# Edits to a minibinder against a bacterial RimI-like acetylase

The target was a bacterial ribosomal protein S18 acetylase RimI-like enzyme, and the binder was a 71-residue minibinder with two helices.

Target sequence: MLLSRQATENDIDPLVALVTSAYRGDASREGWTTEAHLLEGQRIDADLLTADLDNPHGLVLVWVDQEATGEGAADAIVACCNLVRKPDGVAYFGMFAVSPGRQGAGLGKQILAEAERVAREEWSASALEITVLEPRSELLAFYDRRGFKATGSFVPFPYGDPRFGEPLRDDLRMVVMRKAL

Starting binder: SEEAEEAKEEFREMREELFGMRDILMEIRAERGELTPAERGFARAVLDQLLHIDAIEEMEEEEEEEEEEEQ

Computed backbone of the complex, before any changes:
């Protein structure tokens, strides 16, 4: 049985491992990244997760396998997500990870439903917000079927470092989408 | 099906692009020891999208199974 709870700072290492496991398999099979690059990515992931756990307006939720609770609850984390209360009354949803060993059990839908419940019922948020890589028709259709609409806003592109190229990289933009609650 | 193959290819291309952006961010962090707030915000969006792709594929498969059962 899986139980949800709020994450604490003691969960940071298991959370980094979960997040890495969620994206590692495809990357290794496709040759898009090396083991060294995966480990470097964990440093960025750890920075982001630390910020999420330290955010007074945020909530990191974890799902724990109850059968493993006697071995240390932190090691039994099989899924997570992050919700952030924004000043405008919108809830940002991110860090949505499910352990590869738990995919196919409907856990992804359960997590999204709980995030929507918290945002709507506990935070009285007007919308749930996500970011989406544009232009990707399959991804956009998925979110559209679930009530998300593009807001016309984008995640700020990190100009200043030449490795990101010219400011006109519209085909690599992250669009902000919202679902009215 | 042809539609299913197009979706898999789109998700593959998305992952490739997202990992490319992470490689850039990793190089920047290694050189400077940290990311700027703008770079960190972009890193968050990239990571969130990488994680969402796996969840989305799973939810799409479950949705298709539910529709078939309703026939």
């Amino acid at each position: 049985m899986l139980l949800s709870r709020q994450a604490t700072e003691n969960d940071i290492d298991p959370l980094v491992a979960l997040v890495t496991s969620a994206y590692r398999g495809d990357a290794s099979r496709e040759g898009w990244t090396t083991e060294a690059h995966l480990l470097e990515g964990q440093r960025i992931d750890a920075d982001l997760l630390t910020a999420d756990l330290d955010n007074p307006h945020g909530l990191v939720l974890v799902w724990v396998d109850q059968e493993a609770t006697g071995e240390g609850a932190a090691d039994a984390i099989v899924a997570c997500c992050n919700l952030v209360r924004k000043p405008d009354g919108v809830a940002y949803f991110g860090m949505f990870a499910v352990s590869p060993g738990r995919q196919g059990a409907g856990l992804g839908k359960q997590i999204l439903a709980e995030a929507e419940r918290v945002a709507r019922e506990e935070w009285s948020a007007s919308a749930l917000e996500i970011t989406v890589l544009e232009p990707r028709s399959e991804l956009l259709a998925f979110y559209d079927r679930r009530g998300f609409k593009a807001t016309g806003s984008f995640v700020p592109f990190p100009y200043g470092d030449p490795r990101f190229g010219e400011p006109l990289r519209d085909d690599l933009r992250m669009v902000v989408m919202r679902k009215a609650l | 099906s042809e539609e299913a193959e197009e979706a898999k290819e789109e998700f593959r291309e998305m992952r490739e692009e997202l990992f490319g952006m992470r490689d850039i961010l990793m190089e920047i962090r290694a050189e400077r020891g940290e990311l700027t707030p703008a770079e960190r915000g972009f890193a968050r969006a990239v990571l969130d999208q990488l994680l969402h792709i796996d969840a989305i594929e799973e939810m799409e498969e479950e949705e298709e199974e539910e529709e078939e059962e309703e026939q």

The site included a hydrophobic stretch (target F93, F96, I130, F142 and Y143), a strand running through target L133, and a loop carrying target F157 and F164. Charged side chains lined its margins. All structures and effects on binding described here came from computation, not experiment. Each candidate was made from, and compared with, the best design so far, called the incumbent.

## 1. I56M

Binder I56, in helix 2, rested against target F142 and Y143. The predicted verdict on I56M was unchanged binding. Methionine reached the same rings, suggesting that either hydrophobic side chain suited this spot. The starting design remained the incumbent.

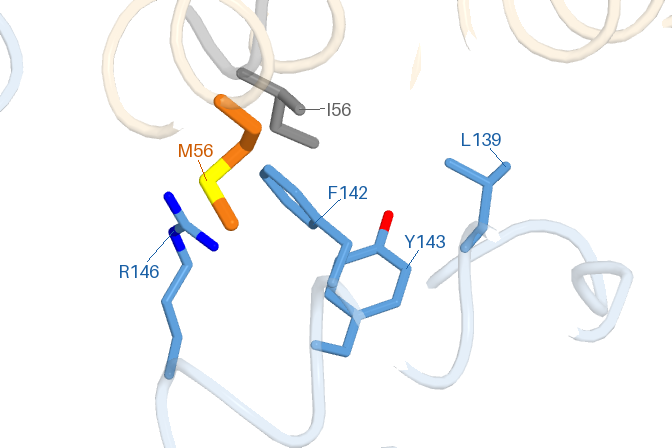
I56M near target F142 and Y143, with the old side chain gray, the new one orange and target residues blue. The close-ups each come from a single predicted structure, whose polar contacts are dashed; the text counts only contacts that most of the models share.

## 2. R15Y/L35F

Binder R15, in helix 1, touched target W32 and formed a salt bridge with D26, while loop residue L35 had no steady partner. The variant was a weaker predicted binder than the incumbent and was dropped. Y15 kept only W32, and F35 reached target I44. Losing the charge pair may have contributed, but neither edit was tested alone.

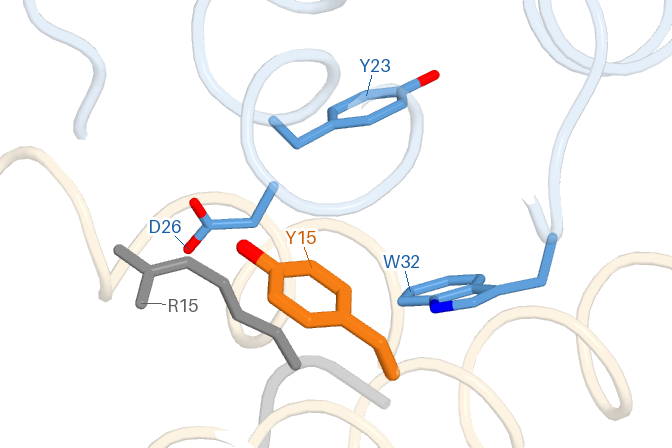
R15Y beside target Y23, D26 and W32.

## 3. R22W/D54N

Binder R22 hydrogen-bonded to target Y23 and the G41 backbone and paired with D45. Binder D54 sat near the like-charged target D26. Together, the edits kept predicted affinity at baseline and were not retained. W22 traded polar bonds for contact with target Y23 and I44, while N54 bonded to the target A22 backbone. Gains and losses may have cancelled.

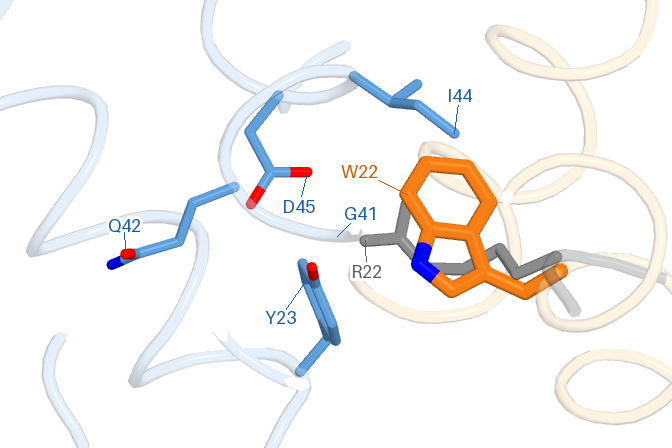
R22W among target Y23, G41, I44 and D45.

## 4. R29K/E58Q

Binder R29 paired with target D47 and lay against I44 and the like-charged R43. Binder E58 touched target Q103 and bonded to the G104 backbone. The edits rendered the binder neither more nor less potent in predicted binding and were set aside. K29 preserved the salt bridge, probably because it kept the positive charge, while Q58 retained only Q103.

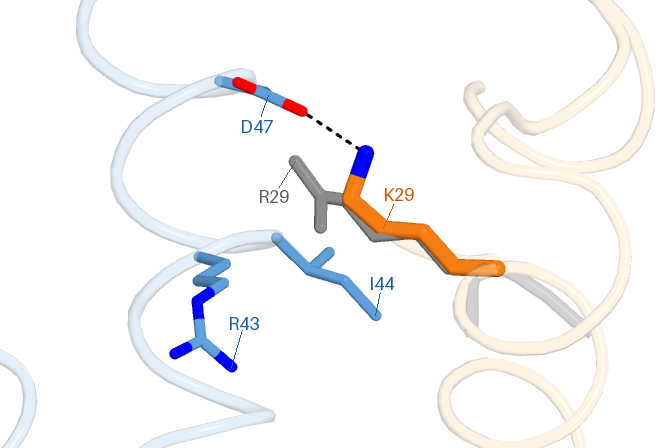
R29K with target R43, I44 and D47.

## 5. Q49W

Binder Q49, in helix 2, lay along target V132 and L133 and hydrogen-bonded to the L133 backbone. The variant's modelled grip was looser than before, so the incumbent stayed. W49 bonded to the target T131 backbone instead and spread across T131, V132, L133 and M174. Despite that broader contact, the rigid indole probably fitted this strand less well than a slim amide.

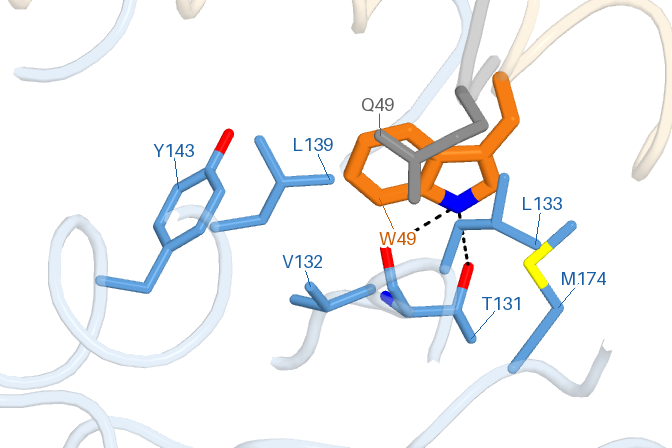
Q49W beside target T131, V132, L133 and M174.

## 6. E60F

Binder E60 touched target F142 and formed salt bridges with R145 and R146. With E60F, the design became neither a tighter nor a weaker predicted binder, and the edit was left out. F60 kept only F142, so either the salt bridges added little or ring contact compensated for them.

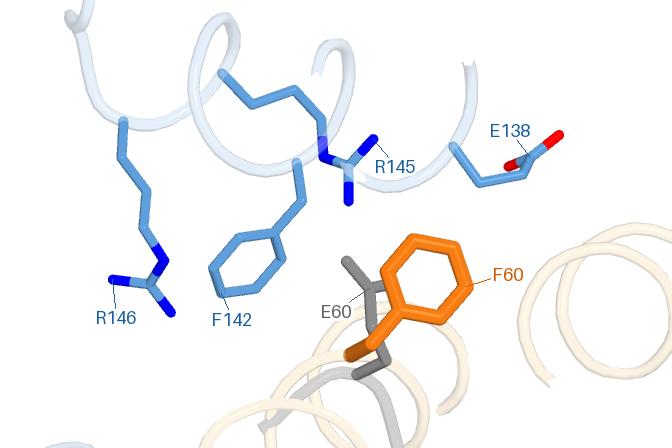
E60F near target F142, R145 and R146.

## 7. E63Q

Binder E63, late in helix 2, paired with target R146. The computed verdict on E63Q was unchanged binding, and the incumbent stood. Q63 lost the salt bridge and only grazed target K109, suggesting that this peripheral charge was dispensable.

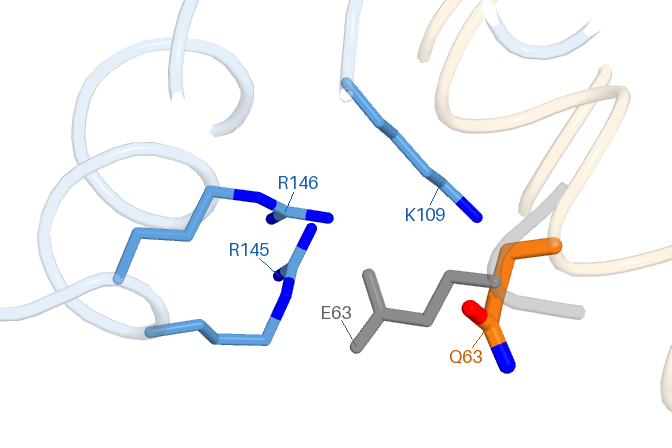
E63Q near target K109, R145 and R146.

## 8. R40E

Binder R40, early in helix 2, leaned on target L48. The R40E variant was no different from the incumbent in predicted binding and was not kept. E40 scarcely reached L48. With no salt bridge to break, the charge reversal apparently cost little.

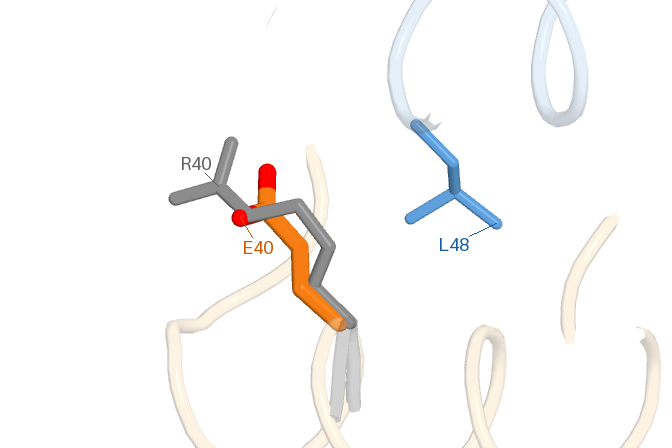
R40E beside target L48.

## 9. E6R/I24R

In helix 1, binder E6 had no steady partner, while I24 touched target R163 and F164. Relative to the incumbent, the pair left expected affinity at baseline and was discarded. R6 also lacked a partner. R24 still met F164, perhaps through the hydrocarbon part of its side chain, but no longer touched R163.

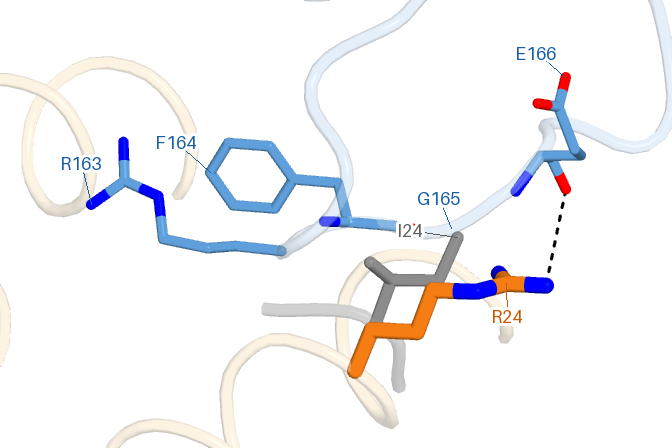
I24R near target R163 and F164.

## 10. E62M

Binder E62 hydrogen-bonded to the target G106 backbone. E62M made the binder neither more nor less potent in modelled binding, and E62 stayed. M62 found no lasting contact, which suggested that the original bond contributed little.

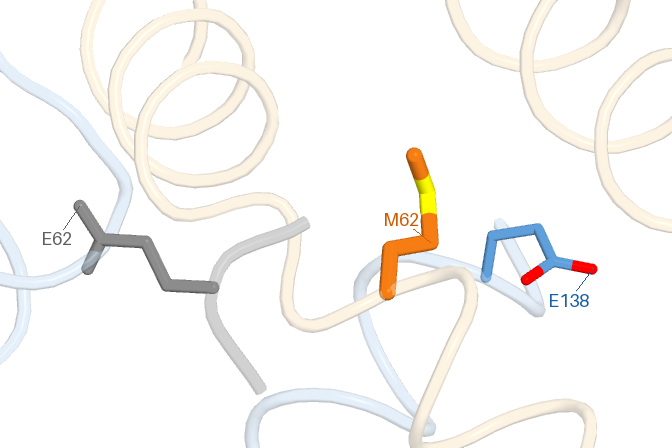
E62M and target E138, with the old binder laid onto the new pose.

## 11. R40K

This edit returned to binder R40 and its contact with target L48. The R40K variant's predicted grip was no tighter or looser than before, so it was passed over. Like glutamate, lysine merely brushed L48. Neither charge nor that contact seemed important here.

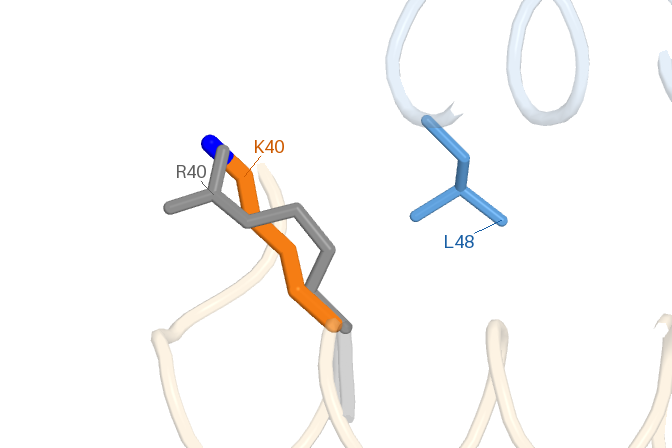
R40K beside target L48.

## 12. M14L/E31S

Binder M14, in helix 1, touched target L133, R136 and L139, and binder E31 paired with target R163. Once both edits were introduced, predicted binding was neither tighter nor weaker, and neither was carried forward. L14 kept both leucines but lost R136, while S31 had no steady partner. The surviving hydrophobic contact may have been sufficient.

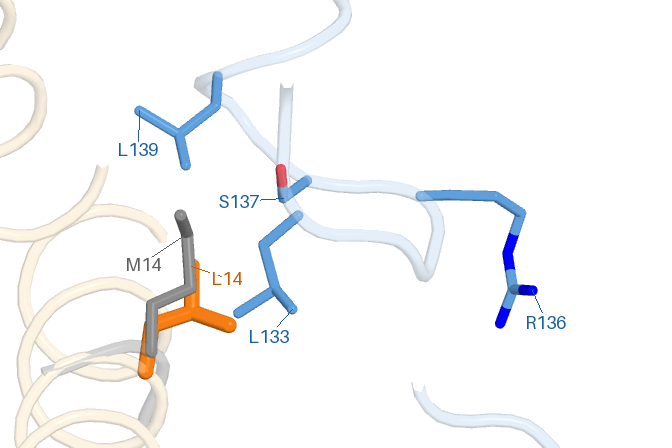
M14L among target L133, R136 and L139.

## 13. A45V

Binder A45, in helix 2, sat against target V155 and M174. The modelled verdict on A45V was unchanged binding, and alanine stayed. V45 touched only M174, so the extra bulk apparently bought no better fit. The salt bridge between binder R15 and target D26 also disappeared, casting doubt on its importance.

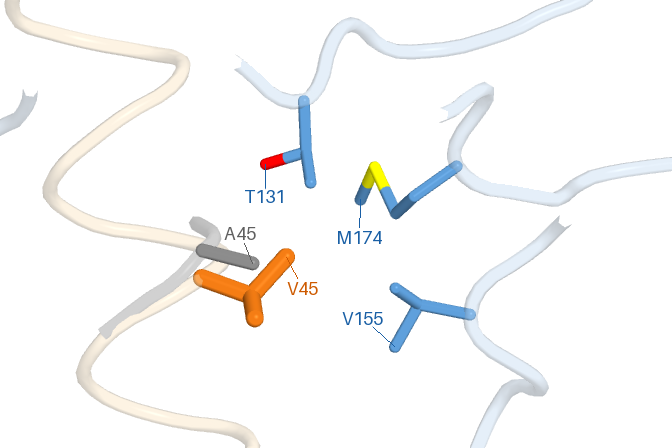
A45V near target T131, V155 and M174.

## 14. E63D

Binder E63 still paired with target R146. The E63D variant matched the incumbent in predicted binding and was not adopted. The shorter acid paired with target K109 instead. Together with E63Q, this suggested a position that needed no particular salt bridge.

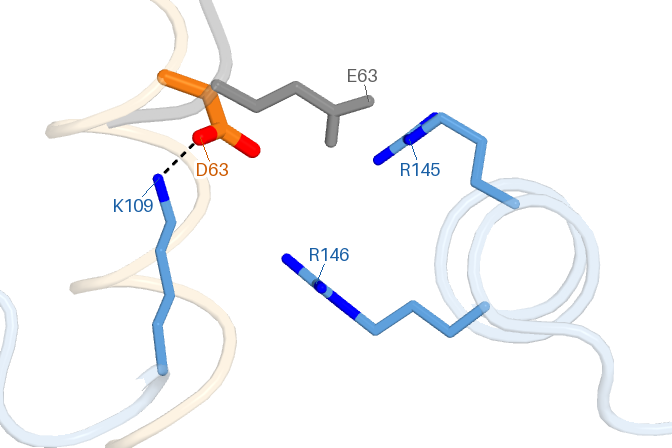
E63D near target K109, R145 and R146.

## 15. E13R/H52F

Binder E13 had no steady partner. Binder H52, in helix 2, lay against target F93, F96 and I130 and hydrogen-bonded to Y143. The edits raised predicted affinity, and this candidate became the incumbent. R13 made no steady contact, while F52 nestled against target F96, I130, F142 and Y143. A nonpolar ring plausibly suited this aromatic pocket better than histidine, although no variant separated the two edits.

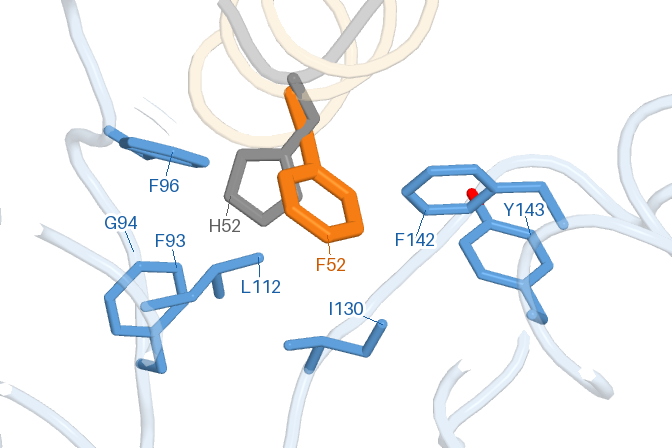
H52F among target F93, F96, I130, F142 and Y143.

## 16. R15K/E58M

In the new incumbent, binder R15 paired with target D26, and binder E58 touched target Q103. The edits rendered the binder neither more nor less potent in computed binding and were dropped. K15 maintained the salt bridge, and M58 touched target V98 as well as Q103. That added hydrophobic contact brought no evident net benefit.

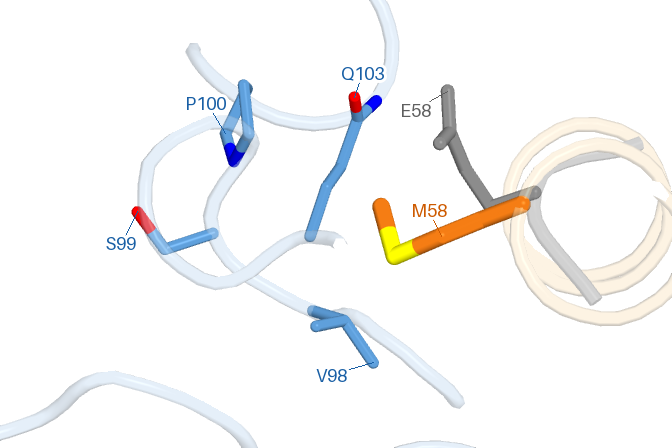
E58M near target V98 and Q103.

## 17. M14Q

Binder M14 now rested on target L133 and L139. The M14Q variant's predicted grip was tighter than before, and it became the incumbent. Q14 kept both leucine contacts and added hydrogen bonds to the backbone of target L133 and E134. Its amide probably satisfied backbone groups that neither methionine nor leucine had engaged.

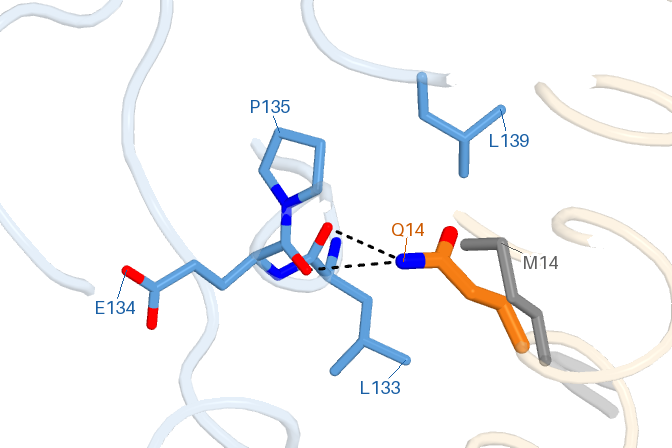
M14Q beside target L133, E134, P135 and L139.

## The final design

The best design overall carried E13R/M14Q/H52F. It was predicted to bind better than the start, with a confidently modelled interface.

Final binder: SEEAEEAKEEFRRQREELFGMRDILMEIRAERGELTPAERGFARAVLDQLLFIDAIEEMEEEEEEEEEEEQ

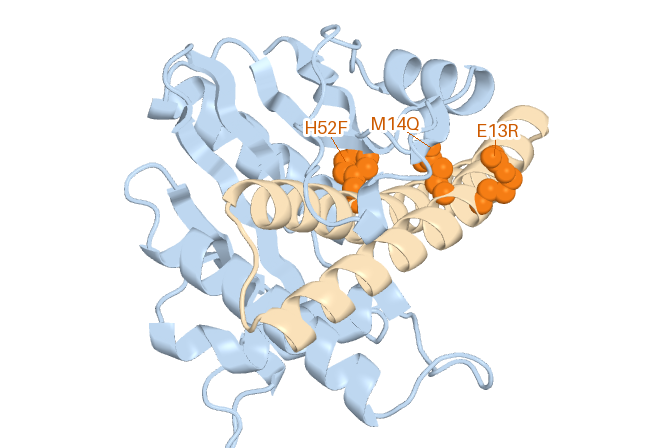
The final complex, with the target pale blue, the binder pale orange and side chains differing from the start as orange spheres.

## What this target wants

The predictions favor slim, polar side chains beside the target backbone around L133. Glutamine at binder position 14 had the clearest support, since that edit was made alone. At binder position 49 they favor keeping glutamine and avoiding tryptophan. They also favor phenylalanine at binder position 52, in the pocket of target F96, I130 and Y143, though it was tested only alongside E13R. Nearby, binder position 56 accepted isoleucine or methionine.

Other modelled contacts were never edited, so their requirements remain untested. Binder F19 met target Y23 and W32, binder F42 met target F157 and F164, and binder L47 and L51 met target V19 and M95. Binder D48 hydrogen-bonded to target Y92 and the M95 backbone.

The predictions argue against combining R15Y with L35F, without showing which was responsible, and offer little reward for adjusting binder positions 40, 60, 62 or 63. Overall, they favor matching each side chain to its surroundings, with nonpolar groups in the aromatic pocket and amides beside available backbone, over simply adding bulk.